Antibody substitutions at the surface of a bacterial Cro/CI-family regulator

A phenylalanine near the end of a helix, set between a tyrosine and several acidic side chains, was the most distinctive residue of the site. The target was a bacterial transcriptional regulator of the Cro/CI family, possibly one domain of it, and the binder was an antibody Fv. All structures and binding outcomes described here were computed, with no affinity measurements behind them.

Target sequence: MPIAVKLGVMMAERNVKSKDLAAYIGITEANLSLLKQGKVKGVRFETLEKICEFLDCEPGDILRIDRRGSSEQTD

Starting design: VH: EVQLVESGGGLVKPGGSLKLSCAASGFTSGNGRTSWVRQTPEKRLEWVATIRGFTDREYYPDSVKGRFTISRDNAKNSLYLQMSSLRSEDTAMYYCARLDFDKKSSRFKMYWGQGTSVTVSS VL: EIVLTQSPALMAASPGEKVTITCSVSLSPSSNFFFWYQQKSETSPKPWIYGASYLASGVPVRFSGSGSGTSYSLTISSMEAEDAATYYCQQVKFRQQTFGGGTKLEIK

This is the structural model for those sequences.
């Protein structure tokens, strides 16, 4: 039921280093680590936009609802 | 040394088809966003297709939608543009262009190939 | 739907003059994805300025870029004959790439 944060997995799959991403979006590597772990109360739209610019993705690729045992309609 | 090399251009009749290729080398990440851009005889620069770096989602302007298909072969580091139902207004120099992050400058840069010429004429 | 309008379409400058070329954008792009190109006759466009303000390798320091939001400019502090060329602006936003119509710069 919590929001699943897939940022760390996407970074690893794409060989993206924390230093480079943190520098691009303008946050510390420590704060990026907290975001990767899902240990934040939220994320600013500006920060999310820059992450998506860097990774060439959509916000929904990074933030997903954890749907345990439920059916999901795809369309 | 990063490099993009286009090939496959030529002369083709209206209604015909042609497949362009772009060989990429020297890029160290899959974080690139690769596109085809054309320059018309009137010197206008026009975007014609993009494939996103990690999701393979394809985007086209209305002028070529349904006629052109961009594709990628990651094993060969190659990008393709399949063109069909060609018209005289598709005559242009076609460039492969890649938007990629440069670690030294911490900036996104656009890399271009040399171009391949396509002429659509009777 | 994003439209880039370059101004002027054609201009000439004497050696030593300051030159300013502008690019207006109908919707604010990311300046990190705003580019300038130089093109001379019979050649492909050459990357000239990245991220609105950063010179590509080999570009003389007399060139500069500036702007944010919907207004961007390329400036030559002191015109030289080799700067005669056509200059294009470009933005990459959302799923589109858009180019300006070009500014042809001639030497007097």
């Amino acid at each position: 039921m919590p929001i699943a944060v897939k940022l760390g997995v996407m970074m690893a799959e794409r060989n993206v280093k924390s230093k480079d991403l943190a520098a691009y979006i303008g946050i510390t590597e420590a704060n990026l680590s907290l975001l990767k772990q899902g240990k934040v109360k939220g994320v600013r739209f500006e920060t999310l936009e820059k992450i998506c610019e860097f990774l060439d993705c959509e916000p929904g690729d990074i933030l997903r609802i954890d749907r345990r045992g439920s059916s999901e309609q795809t369309d | 040394e990063v490099q993009l090399v286009e090939s496959g251009g030529g002369l083709v009749k209206p209604g015909g088809s042609l497949k362009l290729s772009c060989a990429a080398s020297g890029f160290t990440s899959g974080n690139g966003r690769t596109s085809w851009v054309r320059q018309t005889p009137e010197k206008r620069l026009e975007w014609v297709a993009t494939i996103r770096g990690f999701t393979d989602r394809e985007y086209y302007p209305d002028s070529v939608k349904g006629r052109f298909t961009i594709s990628r072969d990651n094993a060969k580091n190659s990008l393709y543009l399949q063109m069909s139902s060609l018209r005289s207004e598709d005559t242009a120099m076609y460039y492969c262009a890649r938007l990629d992050f440069d670690k030294k400058s911490s900036r996104f840069k656009m890399y271009w190939g040399q171009g391949t010429s396509v002429t659509v004429s009777s | 739907e994003i439209v880039l309008t370059q101004s002027p379409a054609l201009m000439a400058a004497s050696p030593g003059e300051k030159v300013t070329i502008t690019c207006s954008v109908s919707l604010s792009p990311s300046s990190n994805f705003f580019f300038w190109y130089q093109q001379k006759s019979e050649t492909s466009p050459k990357p000239w300025i990245y991220g609105a303000s950063y010179l590509a390798s080999g570009v003389p320091v007399r060139f500069s870029g500036s702007g944010s939001g919907t207004s961007y400019s390329l400036t030559i502090s002191s015109m030289e004959a080799e700067d005669a060329a056509t200059y294009y602006c470009q933005q990459v936003k959302f799923r589109q790439q858009t180019f300006g119509g070009g500014t042809k710069l001639e030497i007097k």

Numbering runs sequentially along each chain. Antibody residues are marked HC (heavy chain) or LC (light chain), and unmarked residues belong to the target. Initially, HC Phe101 and HC Phe108 lay against Tyr24 and Phe54, while HC Lys103 formed a salt bridge with Asp20, and HC Arg33 and HC Arg52 paired with Asp56. Each mutant was made from, and compared with, the best design so far.

(1) Changing LC phenylalanine 33 to asparagine, in CDR-L1, gave a mutant predicted to bind better. The ring had rested against Glu53, whereas the amide only grazed Glu53 and Tyr24. Elsewhere, salt bridges formed from HC Arg33 to Glu53 and from HC Arg57 to Glu58. A small polar group probably suited the acidic neighbour better than a bulky ring. The substitution was kept.

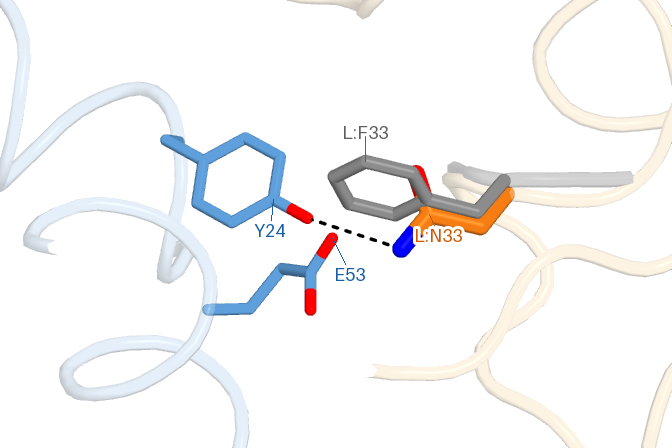
LC phenylalanine 33 to asparagine beside Tyr24 and Glu53, with the old side chain gray, the new one orange and target residues blue. Here and below, any dashes link polar atoms that lie close in one sampled model; only those that persist from model to model count as bonds in the text.

(2) With HC asparagine 31 to tyrosine, in CDR-H1, the antibody was predicted to bind better. The asparagine had made only marginal contact with Phe54. The tyrosine lay against Val16, Asp20 and Phe54 and hydrogen-bonded to Asp20 and the Lys17 backbone. This combination of nonpolar surface and polar tip apparently outweighed losses elsewhere, including the Glu58 salt bridge, and it was carried forward.

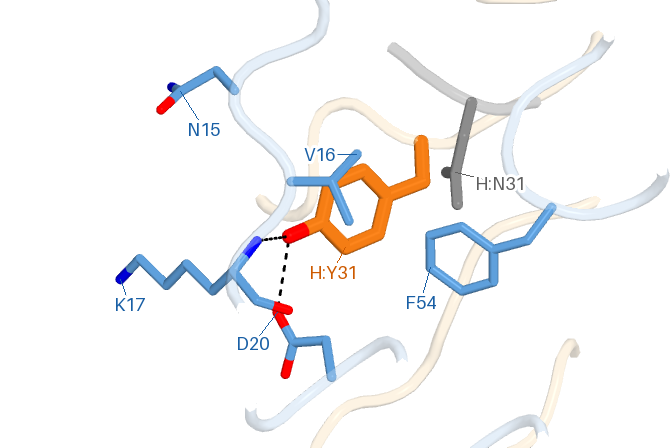
HC asparagine 31 to tyrosine among Val16, Lys17, Asp20 and Phe54.

(3) The mutant combining LC asparagine 32 to isoleucine (CDR-L1) and LC phenylalanine 94 to leucine (CDR-L3) was predicted to bind worse. The isoleucine settled against Tyr24 and Phe54, where the asparagine had only skimmed Tyr24 and Lys50. The leucine gave up the ring's contacts with Glu49 and Glu53, and its backbone hydrogen-bonded to Asp56. The antibody docked differently, and neither substitution could be blamed individually.

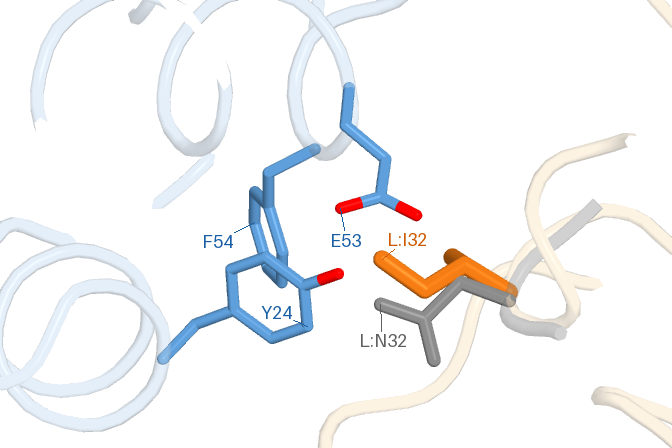
LC asparagine 32 to isoleucine near Tyr24, Glu53 and Phe54.

(4) HC arginine 57 to asparagine (CDR-H2), together with HC phenylalanine 108 to tyrosine (CDR-H3), was predicted to bind worse. The asparagine hydrogen-bonded to Asp56, which the arginine had hardly reached, and the tyrosine preserved the contacts with Tyr24 and Phe54. These contacts did not explain the decline.

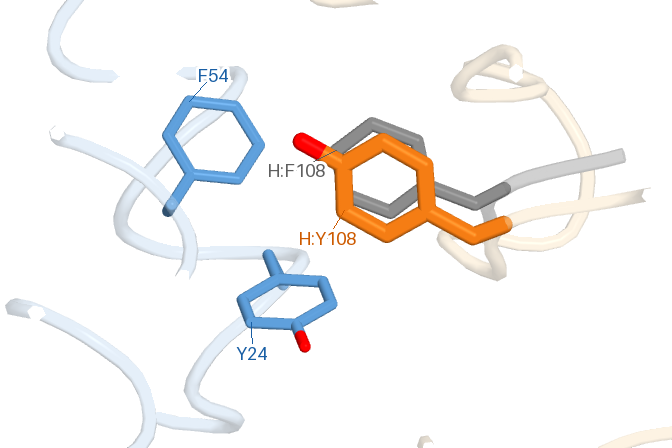
HC phenylalanine 108 to tyrosine beside Tyr24 and Phe54.

(5) After the substitution of HC tyrosine 31 to phenylalanine, the antibody was predicted to bind worse. Removing the hydroxyl abolished the hydrogen bonds to Lys17 and Asp20, and the ring also left Val16 and Phe54, finding no stable partner. The hydroxyl therefore seemed to hold the whole side chain in place.

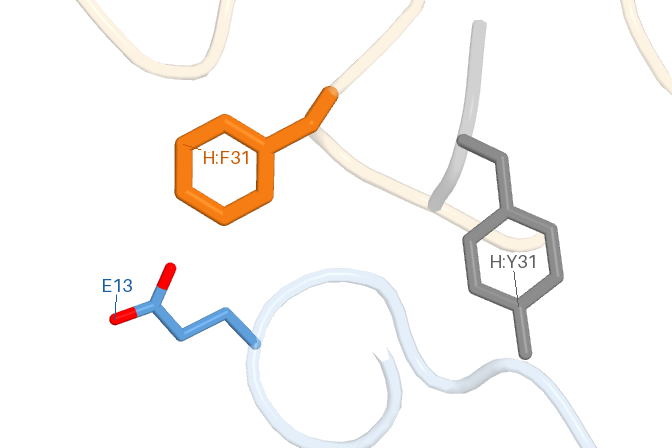
HC tyrosine 31 to phenylalanine, shown with Glu13.

(6) A mutant carrying HC tyrosine 31 to leucine and HC phenylalanine 101 to tyrosine (CDR-H3) was predicted to bind much worse. The leucine touched Arg14 and Leu55 instead of the tyrosine's partners and could not replace its hydrogen bonds. HC Tyr101 hydrogen-bonded to Asp20 and stayed against Phe54, but lost Tyr24. Either change could have contributed.

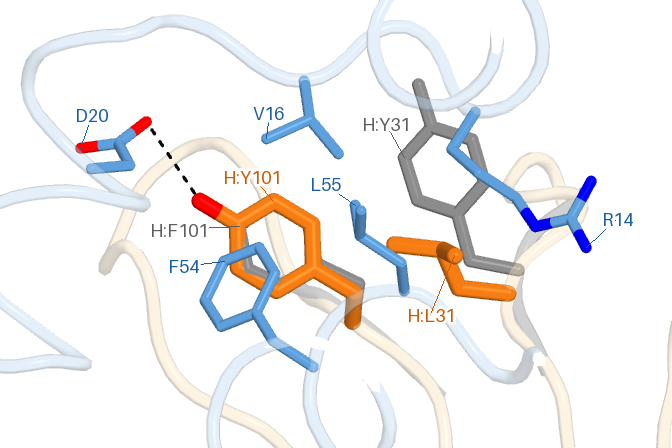
HC tyrosine 31 to leucine and HC phenylalanine 101 to tyrosine, with Arg14, Val16, Asp20, Phe54 and Leu55.

(7) Pairing HC phenylalanine 54 to glycine (CDR-H2) with HC phenylalanine 101 to tyrosine gave an antibody predicted to bind worse. HC Phe54 had covered Arg14, Val16, Leu55 and Asp56, whereas glycine scarcely reached Arg14. HC Tyr101 retained Tyr24 and Phe54 but not Asp20. Reduced packing was a plausible cause, although the substitutions were not separated.

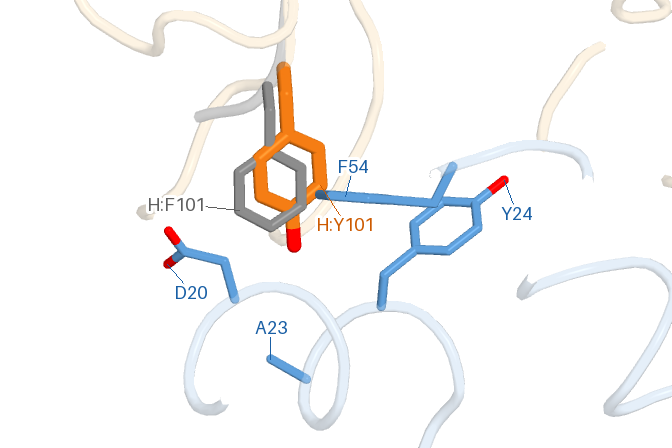
HC phenylalanine 101 to tyrosine near Asp20, Ala23, Tyr24 and Phe54.

(8) The mutant with HC serine 106 to tryptophan, in CDR-H3, was predicted to bind much worse. The serine had sat against Ala23, but with tryptophan no reliable arrangement of the complex emerged. There may have been too little room for an indole against this helix.

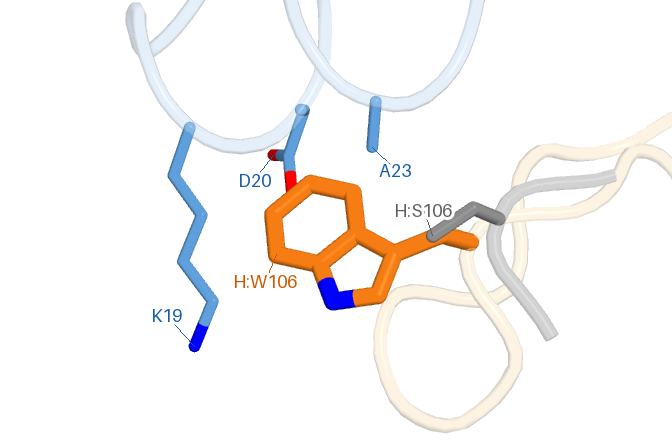
HC serine 106 to tryptophan, laid onto the earlier design's pose near Lys19, Asp20 and Ala23.

(9) With HC threonine 55 to aspartate (CDR-H2) and LC lysine 93 to tyrosine (CDR-L3), the antibody was predicted to bind better. The aspartate lost the threonine's hydrogen bond and packing with Asp56 and had no persistent partner. The lysine had only brushed Glu49, whereas the tyrosine hydrogen-bonded to it and lay against both Glu49 and Glu53. LC Ser30 also engaged Glu46 and Glu49, while HC Phe54 withdrew from Val16 and Leu55. Closer light-chain contact may have explained the gain, but neither substitution was tested alone. Both were retained.

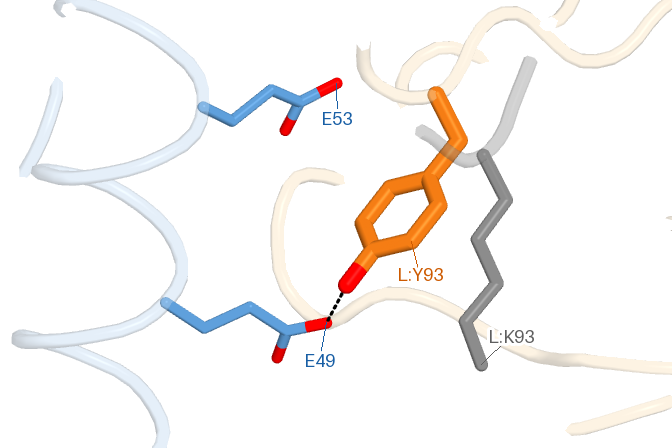
LC lysine 93 to tyrosine beside Glu49 and Glu53.

(10) LC asparagine 33 to histidine, combined with LC phenylalanine 94 to tryptophan, was predicted to bind much worse. In the best design so far, LC Asn33 hydrogen-bonded to both Tyr24 and Glu53, but histidine retained only Glu53. The tryptophan lost the phenylalanine's contacts with Cys52 and Glu53 without forming lasting replacements. The antibody shifted, and LC Ser30 left Glu46 and Glu49.

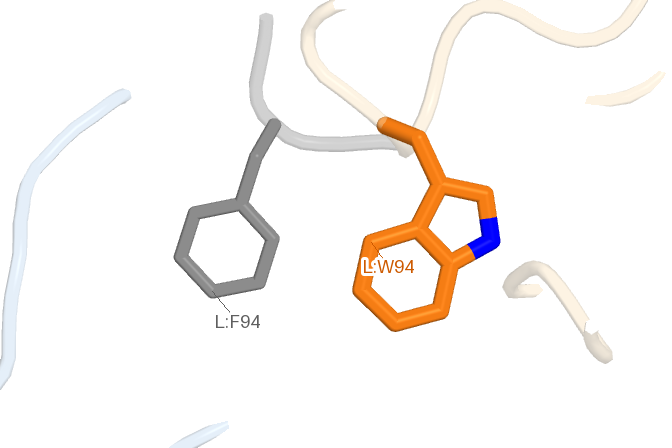
LC phenylalanine 94 to tryptophan, with no target residue near enough to be drawn.

(11) Changing HC phenylalanine 54 to leucine produced a mutant predicted to bind much worse. Both side chains touched Arg14, but the antibody moved, separating HC Tyr59 from Asp56, LC Ser30 from Lys50 and LC Tyr93 from Glu49. A flat aromatic face may have suited the arginine better, although the local contact alone did not account for so large an effect.

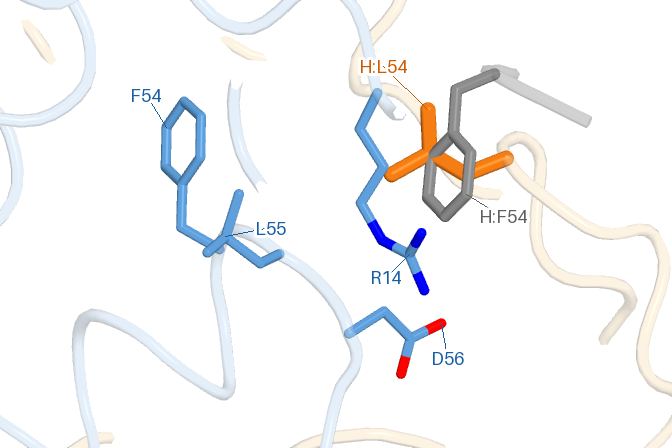
HC phenylalanine 54 to leucine near Arg14, Phe54, Leu55 and Asp56.

(12) When HC phenylalanine 54 to leucine was accompanied by HC aspartate 55 to serine, the antibody was predicted to bind worse. The leucine now reached Val16, Phe54 and Leu55 as well as Arg14, and the serine hydrogen-bonded to Asp56, which the aspartate had not done. However, LC Ser31 lost its bond to Glu53 and LC Asn33 its bond to Tyr24. The decline was milder than with leucine alone, suggesting partial compensation by the serine.

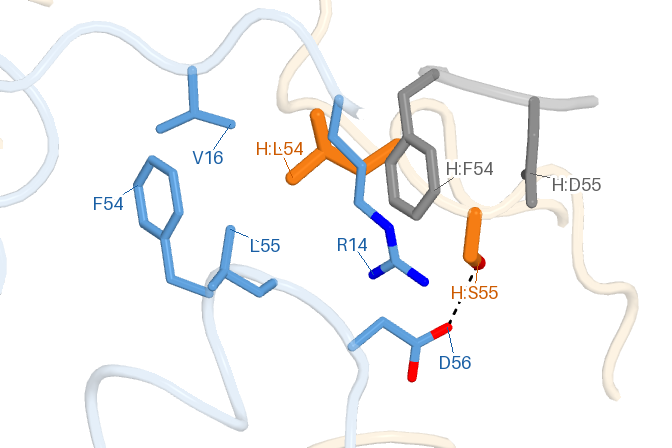
HC phenylalanine 54 to leucine and HC aspartate 55 to serine, with Arg14, Val16, Phe54, Leu55 and Asp56.

(13) The combination of HC arginine 52 to histidine (CDR-H2) and HC phenylalanine 108 to asparagine was predicted to bind much worse. The arginine had formed a salt bridge with Asp56, despite lying near the like-charged Arg14, and the phenylalanine had rested against Tyr24 and Phe54. The mutant could not be placed with confidence, so any new contacts were unknown.

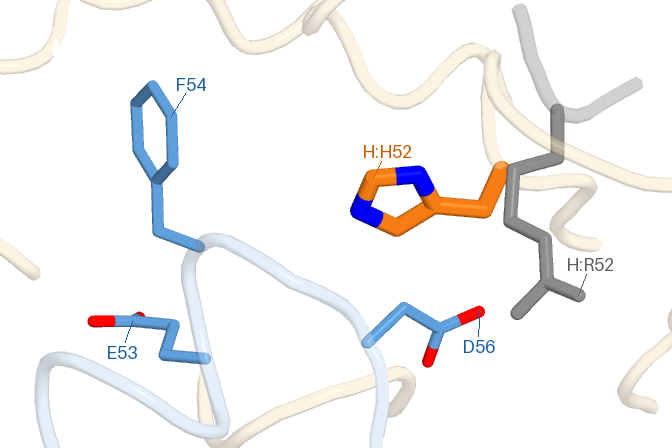
HC arginine 52 to histidine near Glu53, Phe54 and Asp56.

(14) On its own, LC asparagine 33 to histidine was predicted to bind much worse. The imidazole leaned against Glu53 without the amide's hydrogen bonds to Tyr24 and Glu53. The antibody shifted, pulling LC Ser30 from Glu46 and Glu49 and HC Tyr59 from Asp56. This substitution was thus sufficient for a large decline without the tryptophan of mutant 10.

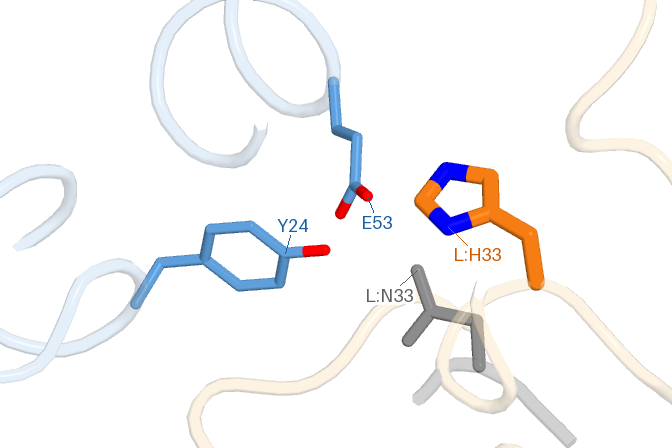
LC asparagine 33 to histidine beside Tyr24 and Glu53.

(15) HC lysine 103 to proline (CDR-H3), made together with LC asparagine 33 to histidine, gave a mutant predicted to bind much worse. The proline lost the salt bridge and nearly all contact with Asp20, while the histidine again lay against Glu53 without hydrogen bonds and the antibody moved. Because histidine alone had a large predicted cost, the proline's share remained uncertain.

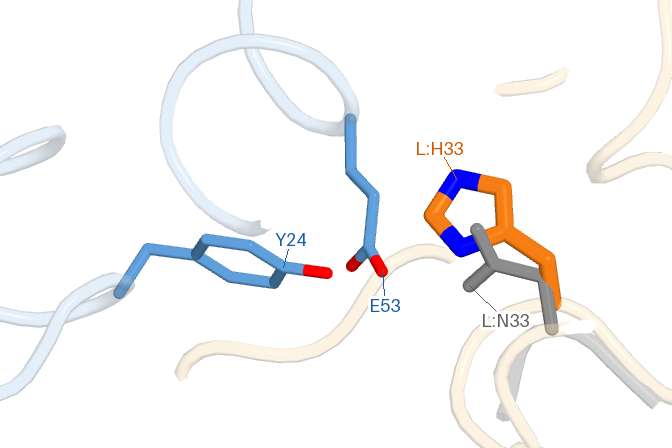
LC asparagine 33 to histidine near Tyr24 and Glu53, with the old binder laid onto the new pose.

(16) With only HC phenylalanine 108 to asparagine, the antibody was predicted to bind much worse. No dependable binding geometry was found, presumably because a short amide could not replace a ring against Tyr24 and Phe54. This substitution could by itself have accounted for mutant 13, leaving the effect of HC His52 unresolved.

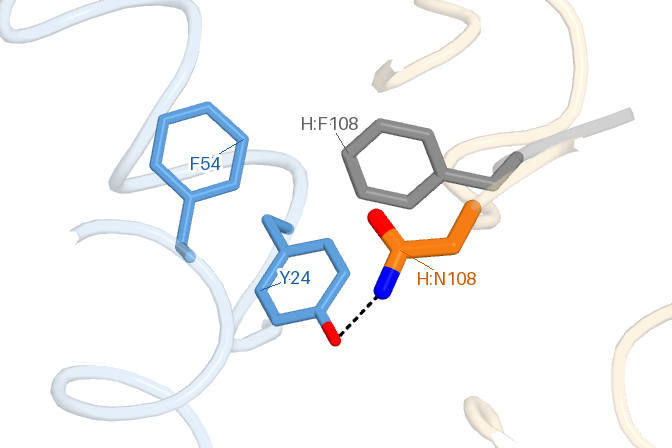
HC phenylalanine 108 to asparagine beside Tyr24 and Phe54.

(17) The mutant bearing LC asparagine 33 to lysine was predicted to bind much worse. The lysine lay along Glu53 and hydrogen-bonded to its backbone, but the link to Tyr24 disappeared. As the antibody shifted, HC Tyr31 lost Lys17 and Asp20, and new salt bridges to Asp56 and Asp61 did not compensate. As with phenylalanine and histidine, size may have been the difficulty, despite the complementary charge.

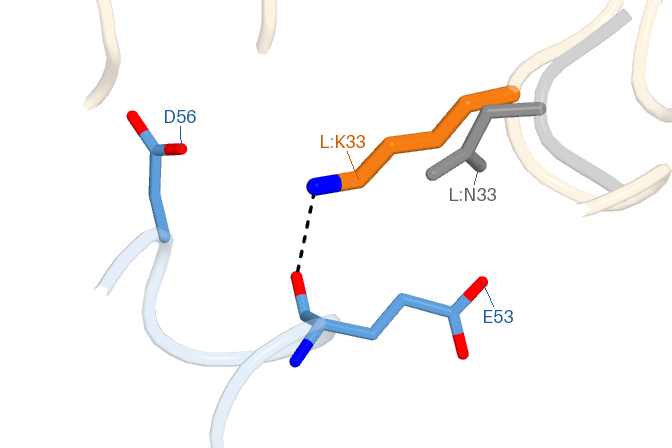
LC asparagine 33 to lysine near Glu53 and Asp56.

(18) Combining HC tyrosine 31 to asparagine with HC phenylalanine 108 to leucine gave an antibody predicted to bind worse. The restored asparagine touched Val16, Phe54 and Leu55 and hydrogen-bonded to Arg14 and the Phe54 backbone, rather than to Lys17 and Asp20. The leucine kept Tyr24 but lost Phe54. The antibody was displaced, and the separate effects could not be distinguished.

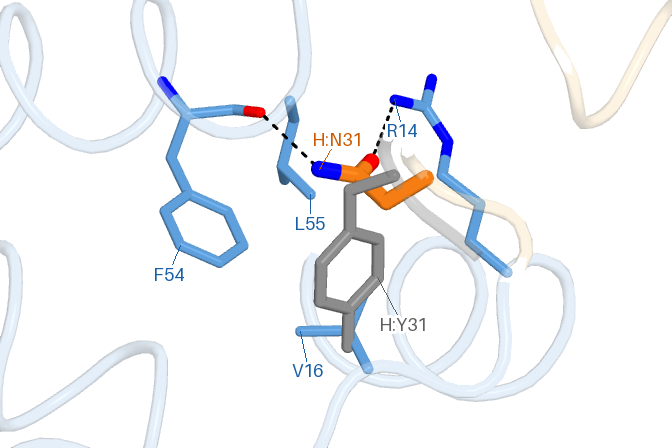
HC tyrosine 31 to asparagine among Arg14, Val16, Phe54 and Leu55.

The best design overall was mutant 9, which carried LC Asn33, HC Tyr31, HC Asp55 and LC Tyr93. It was predicted to bind much better than the starting antibody, with moderate confidence in the modelled interface.

Final design: VH: EVQLVESGGGLVKPGGSLKLSCAASGFTSGYGRTSWVRQTPEKRLEWVATIRGFDDREYYPDSVKGRFTISRDNAKNSLYLQMSSLRSEDTAMYYCARLDFDKKSSRFKMYWGQGTSVTVSS VL: EIVLTQSPALMAASPGEKVTITCSVSLSPSSNNFFWYQQKSETSPKPWIYGASYLASGVPVRFSGSGSGTSYSLTISSMEAEDAATYYCQQVYFRQQTFGGGTKLEIK

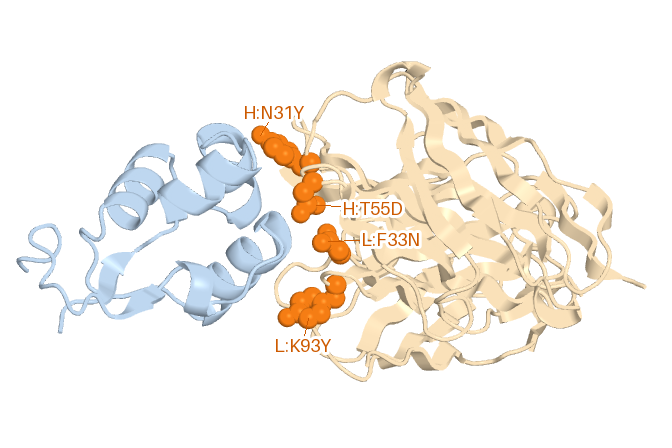
The final complex, with the target pale blue, the antibody pale orange and side chains differing from the start as orange spheres.

Overall, the predictions favored aromatic cover for Tyr24 and Phe54, supplied by HC Phe101 and HC Phe108, surrounded by well-placed polar contacts. They favored tyrosine at HC 31, whose ring met Val16 and Phe54 while hydrogen bonds secured it to Lys17 and Asp20, and a compact amide at LC 33, between Tyr24 and Glu53. Phenylalanine was preferred at HC 54, against Arg14, and the small serine at HC 106, against Ala23. LC Tyr93 suited Glu49 and Glu53, although its benefit was seen only alongside HC Asp55. Basic side chains met the acidic rim, with HC Lys103 at Asp20 and HC Arg52 and LC Arg95 at Asp56, but their individual value was not isolated.

The predictions argued against removing the HC Tyr31 hydroxyl, enlarging LC 33 or HC 106, or giving up the rings at HC 54 and HC 108. They also gave little support to adding positive charge simply because the surface was acidic, or to gaining a local contact at the cost of displacing the rest of the antibody.